Sequence variants of a minibinder against CAHE_0273

Our target was the UPF0102 protein CAHE_0273 from Cardinium, with this sequence: MPTKNMAQAFGQYAEIVAADYLVKKGFKILAQNFRYKRFEIDLIVKKDELIVFVEVKARKNNLFGHPEDFVNRKKMRALRLAATHYLRTQNNQQAIRFDIIAVLGS

The minibinder we started from was this: QNVEVERVGDLHVAVYKQPMNQEKLFAIQAMDDGHPDGSEPDRAVDEEFYQLGKEAAADNMPEASELAAAQ

Structure prediction before any mutation:
């Protein structure tokens, strides 16, 4: 059963959907698939004086719990490390936020 | 809570927002930089980063907020 390949395709599509959703909300995309060492941030976006570091999750059902159910400790650490590196290369004092965007199927 | 859900075609987009203070983020990074290698970070260190991230985000996790107030 090629369920693994279908999950990969849905995950890639979910990143496109999330990026498009954020653009429609007025965010500008600063980076996609930003990498620092082995750490990756799916999207870095900005609106007004707010920079948002985004992790995109794809789910085939619409069941979800607390935000921690989508992000384990290792992923949260990786997001913070990559975000810190990104911010150190900037001369800004903008507010920051971390978002988890779950793209949920039917 | 800082959760927004919207329908996009046949999909739903749920956004979980966790604000963060840059000073707290850099403090968390300084703790991480104190780890000399990446071979096997202590689970306690990883858990502490996770908890600090939640506190720095000032999110509305009910049990985390209750425990923080009790401590």
């Amino acid at each position: 059963m090629p369920t693994k390949n279908m999950a990969q395709a849905f995950g890639q599509y979910a990143e496109i959907v999330a990026a498009d959703y954020l653009v429609k909300k007025g965010f500008k995309i600063l980076a996609q698939n930003f990498r620092y060492k082995r750490f990756e941030i799916d999207l870095i976006v900005k609106k007004d004086e707010l920079i948002v570091f985004v992790e995109v999750k794809a789910r085939k059902n619409n069941l979800f719990g607390h935000p921690e159910d989508f992000v384990n400790r290792k992923k949260m650490r990786a997001l913070r490390l990559a975000a810190t590196h990104y911010l150190r290369t900037q001369n800004n004092q903008q507010a920051i936020r971390f978002d988890i965007i779950a793209v949920l199927g039917s | 809570q800082n959760v927004e859900v919207e329908r996009v075609g046949d999909l739903h987009v749920a956004v979980y927002k966790q604000p963060m203070n840059q000073e707290k983020l850099f403090a968390i990074q300084a703790m991480d930089d104190g780890h000399p290698d990446g071979s096997e970070p202590d689970r306690a260190v990883d858990e502490e980063f996770y908890q600090l991230g939640k506190e720095a985000a000032a999110d509305n996790m009910p049990e985390a907020s209750e425990l923080a107030a009790a401590q």

Every structure and binding outcome here was predicted by computer, and none was measured.

The first candidate carried D37E, at a binder loop aspartate that had no steady contact with the target. In the predictions, the mutation seemed to do nothing, so the starting design remained our baseline, the best design so far. The longer glutamate formed salt bridges with the target's Arg38 and Arg77, but the binder's Asp32 lost its own bridge to that Arg77, perhaps cancelling the gain.

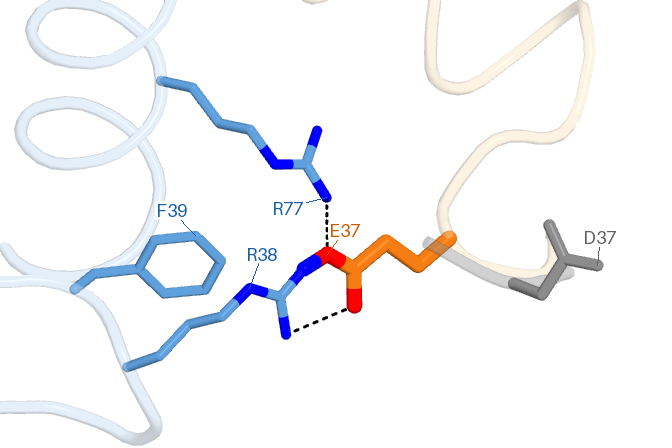
D37E beside target Arg38, Phe39 and Arg77, with the old side chain gray, the new one orange and the target's residues blue. The close-ups each come from a single predicted structure, whose polar contacts are dashed; the discussion ignores those that don't recur across predictions.

Next came L11A with L25S. The binder's Leu11, on its second strand, lay against target Phe10, Tyr13 and Val103, while its Leu25, on the first helix, touched target Arg80, Ile96 and Phe98. In silico, affinity declined sharply relative to the baseline. The candidate could not be placed reliably on the target. Lost hydrophobic packing was a likely cause, though we could not tell which mutation mattered more.

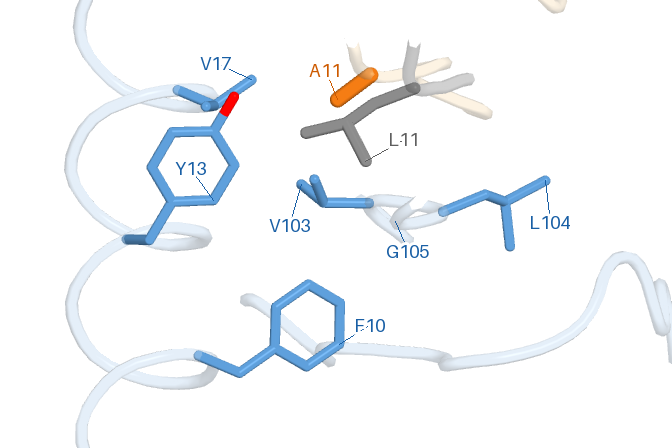
L11A among target residues including Phe10, Tyr13, Val17 and Val103.

Q18M replaced a second-strand glutamine whose backbone hydrogen-bonded to that of target Phe98. One would expect this candidate to bind about as tightly as the baseline, and it was set aside. Methionine preserved the backbone bond and added packing against target Met76, Phe98 and Ile100, while the binder's Tyr16 lost touch with target Phe70. The contacts did not clearly explain why the extra packing brought no benefit.

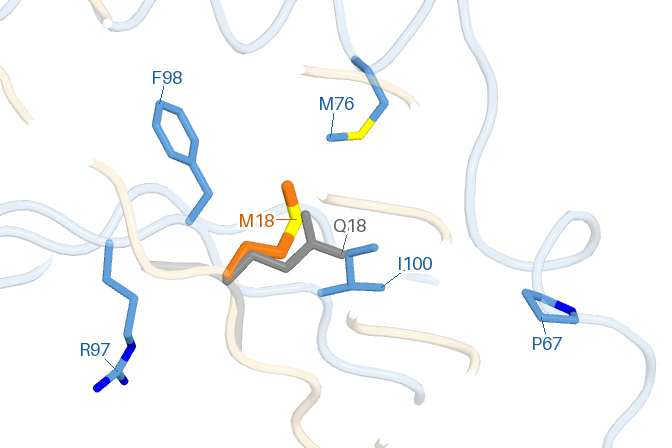
Q18M with target Pro67, Met76, Arg97, Phe98 and Ile100.

Then L25E was paired with Y50I. The binder's Leu25 sat against target Arg80, Ile96 and Phe98, and its Tyr50, on the second helix, against target Glu68, Arg73 and Met76. The pair seemed to hurt predicted binding, and no trustworthy pose emerged. A charge beside hydrophobic residues may have been costly, as may the loss of the aromatic ring.

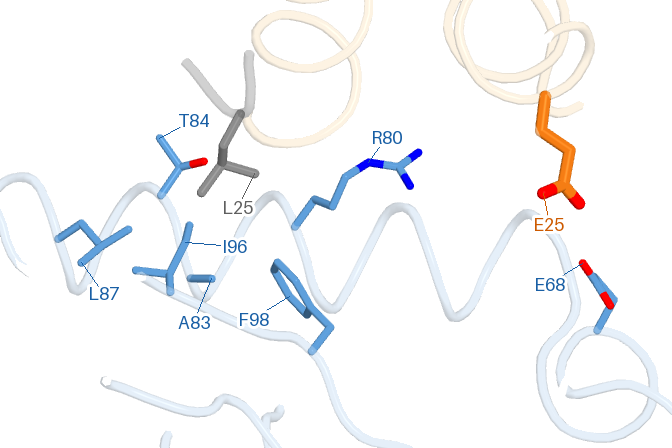
L25E, laid onto the earlier design's pose, near target Arg80, Thr84, Ile96 and Phe98.

Another candidate combined E6L and P41S. On the binder's first strand, Glu6 touched target Tyr21 and formed a salt bridge with target Lys25; on its second helix, Pro41 leaned on target Arg77. Computed affinity was on par with the baseline, which stayed in place. Leucine kept the tyrosine contact, while serine found no steady partner. The binder's Glu4 took over the salt bridge, which may have compensated.

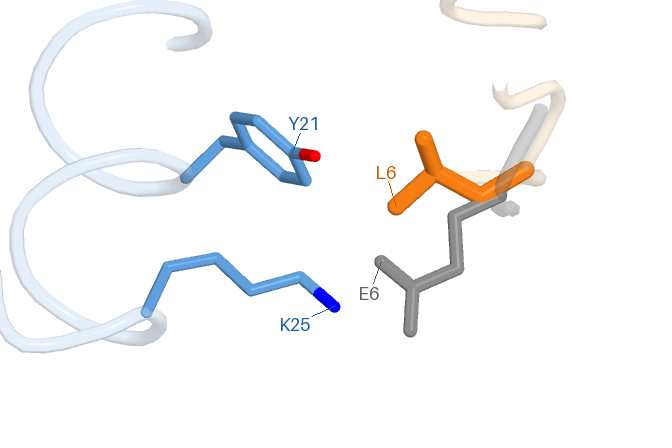
E6L next to target Tyr21 and Lys25.

N21S and V45A changed a binder loop asparagine that only grazed target Ile96 and a second-helix valine with no steady target contact. One would expect this variant to bind more tightly, and it became the baseline. The serine still only grazed Ile96, and the alanine just brushed target Arg80. Elsewhere contacts came and went, with the binder's Leu11 reaching target Val17, but they neither explained the gain nor singled out one mutation.

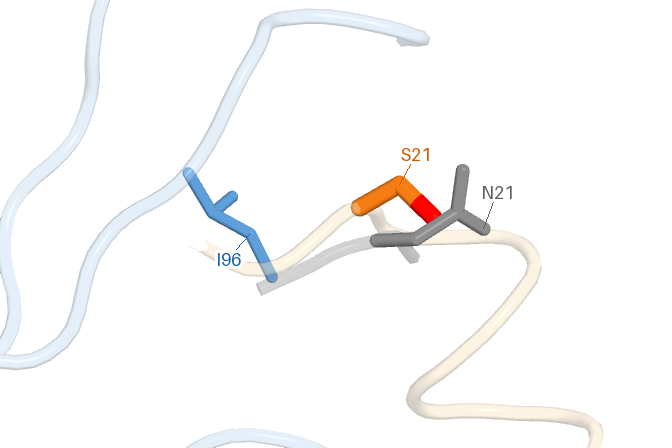
N21S alongside target Ile96.

G53M altered a second-helix glycine that scarcely reached target Val71 and Met76. The mutation seemed to help in the predictions, and it was carried forward. Methionine settled against target Met76, Phe98 and Ile100, and the binder's Phe49 picked up target Leu79. The flexible, nonpolar side chain probably filled space that glycine had left empty, and it may also have steadied the helix. Notice that methionine at binder position 18 had reached the same residues without benefit, so touching this patch was not enough by itself.

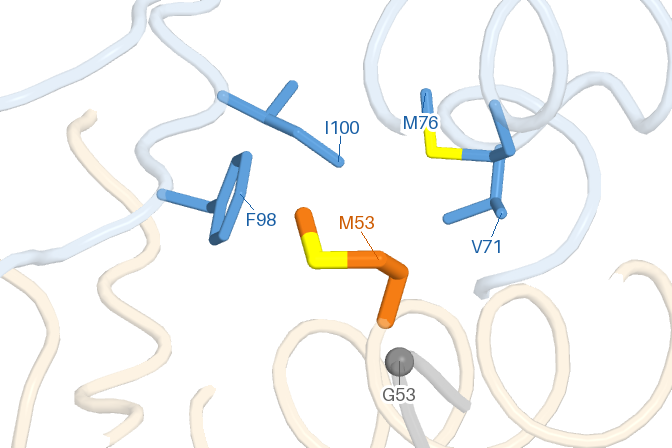
G53M with target Val71, Met76, Phe98 and Ile100.

P19G then came with F49I. The binder's Pro19, on the second strand, rested on target Arg97, and its Phe49, on the second helix, contacted target Met76, Leu79, Arg80 and Phe98. In silico, affinity fell far below the baseline. Glycine made only glancing contacts, and isoleucine no longer reached target Leu79 or Phe98. A looser strand, a less well filled hydrophobic patch, or both could have been responsible.

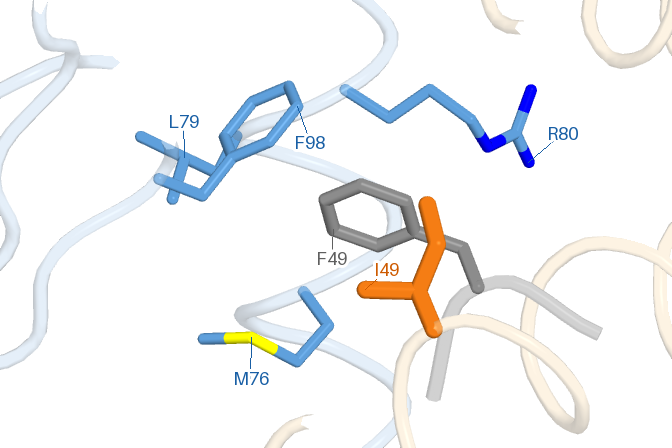
F49I among target Met76, Leu79, Arg80 and Phe98.

D37E returned on the newer baseline, where the binder's Asp37 touched target Lys37. One would expect about the same binding strength, and the mutation was not kept. Glutamate again bridged to target Arg38 and Arg77, but the neighbouring binder Gly38 lost its backbone hydrogen bonds to those arginines, which suggested another even trade.

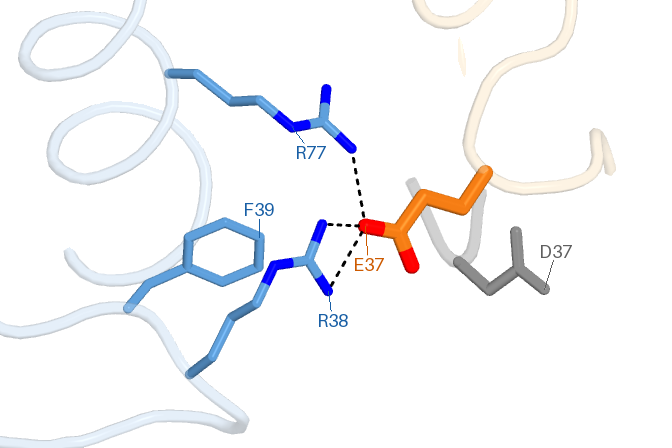
D37E near target Arg38, Phe39 and Arg77, with the old binder laid onto the new pose.

Q22E changed a first-helix glutamine that lay against target Leu87 and Ile96 and hydrogen-bonded to the backbone of target Asn92 and Gln94. It seemed to make no difference to modelled binding, so glutamine stayed. Glutamate lost the bond to target Asn92, touched target Gln93 and kept the rest, so shape perhaps mattered more here than charge.

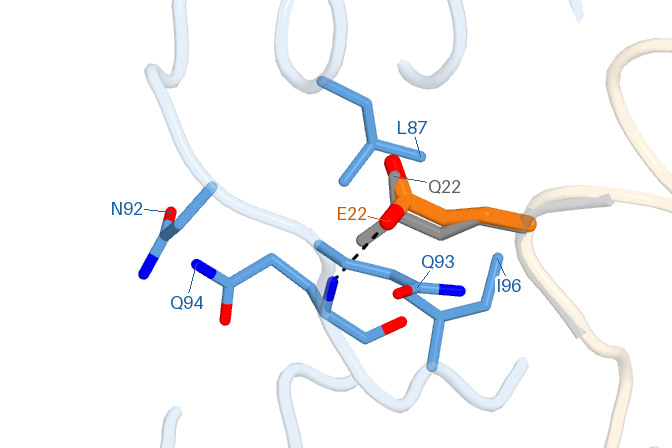
Q22E with target Leu87, Asn92, Gln93, Gln94 and Ile96.

A14V fell on the second strand, where the binder's alanine paired backbone to backbone with target Ala102. Computed affinity improved over the baseline, and valine was carried forward. The backbone bond remained and no new contact appeared, so the contacts offered no explanation. One possibility was that valine, being branched at its beta carbon, favored the strand shape more than alanine did.

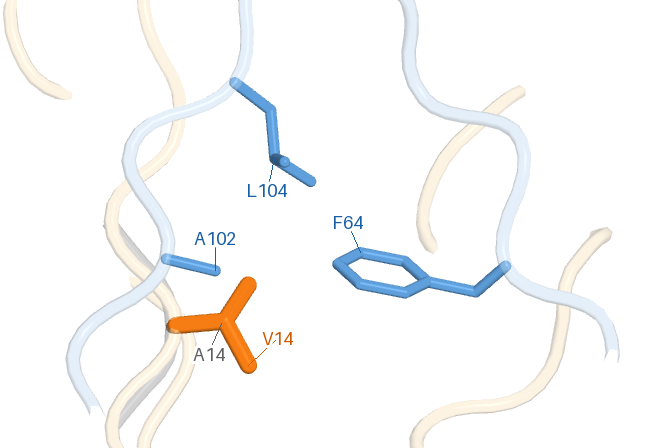
A14V beside target Phe64, Ala102 and Leu104.

L25V shortened the first-helix leucine, which by then touched target Ile96 and Phe98. One would expect this candidate to bind just about as tightly, and the baseline kept its leucine. Valine held on to target Phe98 and exchanged Ile96 for Thr84. A smaller side chain was apparently tolerated when nonpolar, though serine and glutamate had only been tried here alongside other mutations.

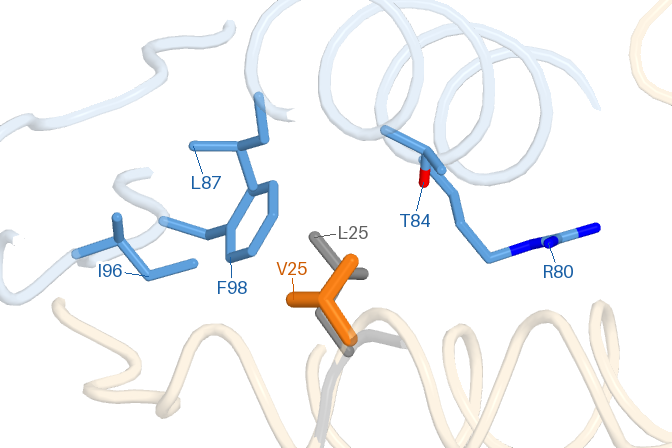
L25V with target Arg80, Thr84, Leu87, Ile96 and Phe98.

Y16H and F49Y arrived together. The binder's Tyr16, on the second strand, touched target Phe70 and Ile100 and paired with the latter's backbone, while its Phe49 contacted target Met76, Leu79, Arg80 and Phe98. The combination seemed to hurt predicted binding badly. Histidine retained the old contacts, but the new tyrosine lost target Leu79, and the binder's Met53 lost target Ile100. Both mutations brought more polar groups into hydrophobic surroundings, so either might have been at fault.

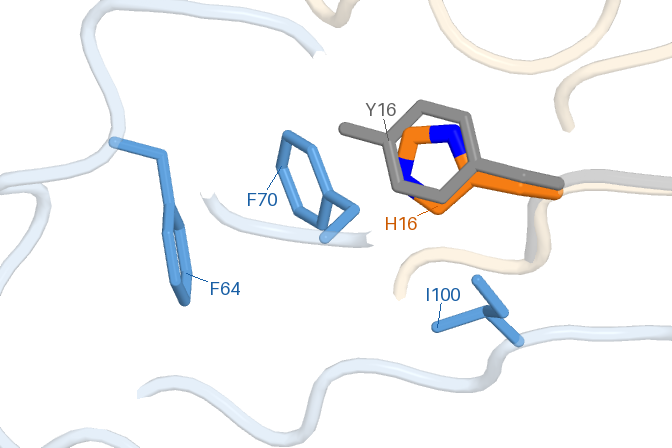
Y16H near target Phe64, Phe70 and Ile100.

S65K replaced a serine, late in the second helix, that had no steady target contact. In silico, affinity rose, giving us a new baseline. Lysine lay against target Phe64, as did the binder's Val14, Met61 and Ala68. No salt bridge appeared, so the benefit plausibly came from lysine's long hydrocarbon stem helping to enclose the ring.

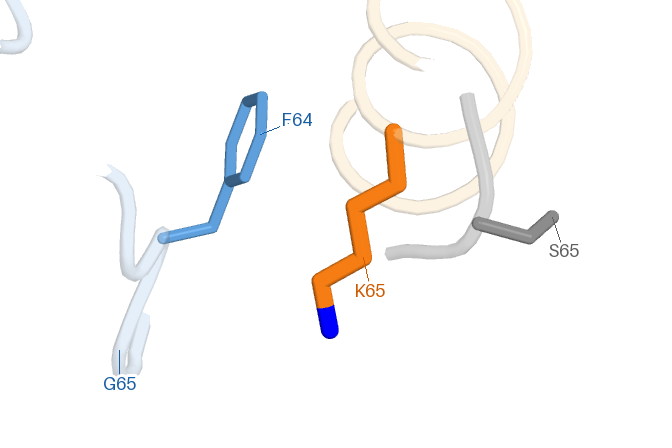
S65K beside target Phe64 and Gly65, with the old binder laid onto the new pose.

D37E was then combined with K54H. The binder's Asp37 had no steady partner at this point, and its Lys54, on the second helix, only skimmed target Pro67 and Val71. One would expect tighter binding than the baseline, and both mutations were kept. Histidine nestled against target Pro67 and Glu68 and hydrogen-bonded to the latter. The new glutamate merely brushed target Arg77, though the binder's Asp32 and Asp42 gained salt bridges to target arginines. Since D37E alone had been neutral on earlier baselines, histidine looked the likelier contributor, but it was never tested alone.

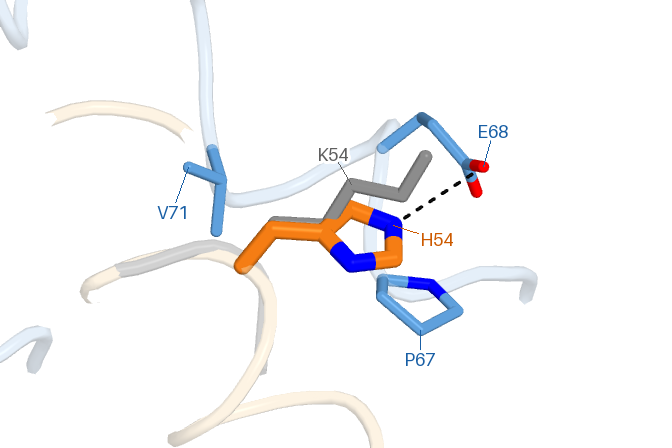
K54H with target Pro67, Glu68 and Val71.

K17L changed a second-strand lysine that lay against target Arg97, positive charge beside positive charge. The mutation seemed to leave predicted binding where it was, and it was not adopted. Leucine kept the contact and removed the like-charge pairing, so that repulsion had probably cost little.

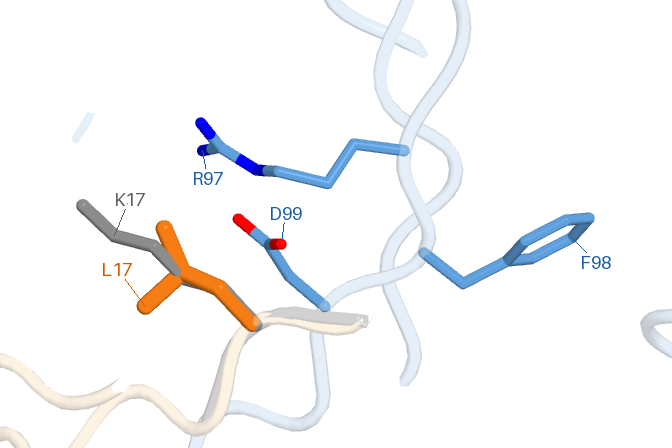
K17L next to target Arg97, Phe98 and Asp99.

The best design overall carried A14V, N21S, D37E, V45A, G53M, K54H and S65K. It was predicted to bind far better than the start, through a confidently modelled interface, and its sequence was this: QNVEVERVGDLHVVVYKQPMSQEKLFAIQAMDDGHPEGSEPDRAADEEFYQLMHEAAADNMPEAKELAAAQ

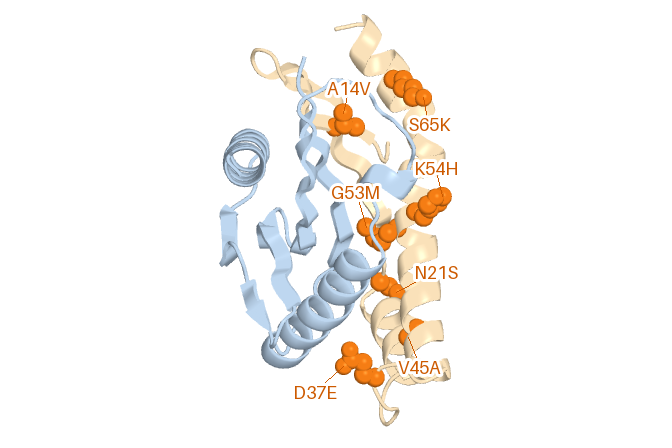
The whole final complex, with the target pale blue, the binder pale orange and the side chains that differ from the start as orange spheres.

So what did this target want from a binder? The predictions favored a strand whose positions 12, 14, 16 and 18 paired with the target's backbone from Leu104 to Phe98, with valine preferred to alanine at 14 and a leucine at 11 reaching target Phe10, Tyr13, Val17 and Val103. They favored nonpolar side chains around target Phe98: leucine or valine at binder position 25, phenylalanine at 49 and methionine at 53. Along the second helix, the best design placed histidine at 54 against target Pro67 and Glu68, and a long side chain at 65 against target Phe64. Acidic binder residues at 32, 33, 42, 46 and 47 met the target's helical arginines, although adding salt bridges from position 37 alone brought no predicted gain.

The warnings all came from paired mutations, so they were less sharply assigned. With that caution, the predictions argued against cutting back the binder's Leu11, putting a polar or charged residue at 25, replacing its Pro19 with glycine, or disturbing its aromatic residues at 16, 49 and 50.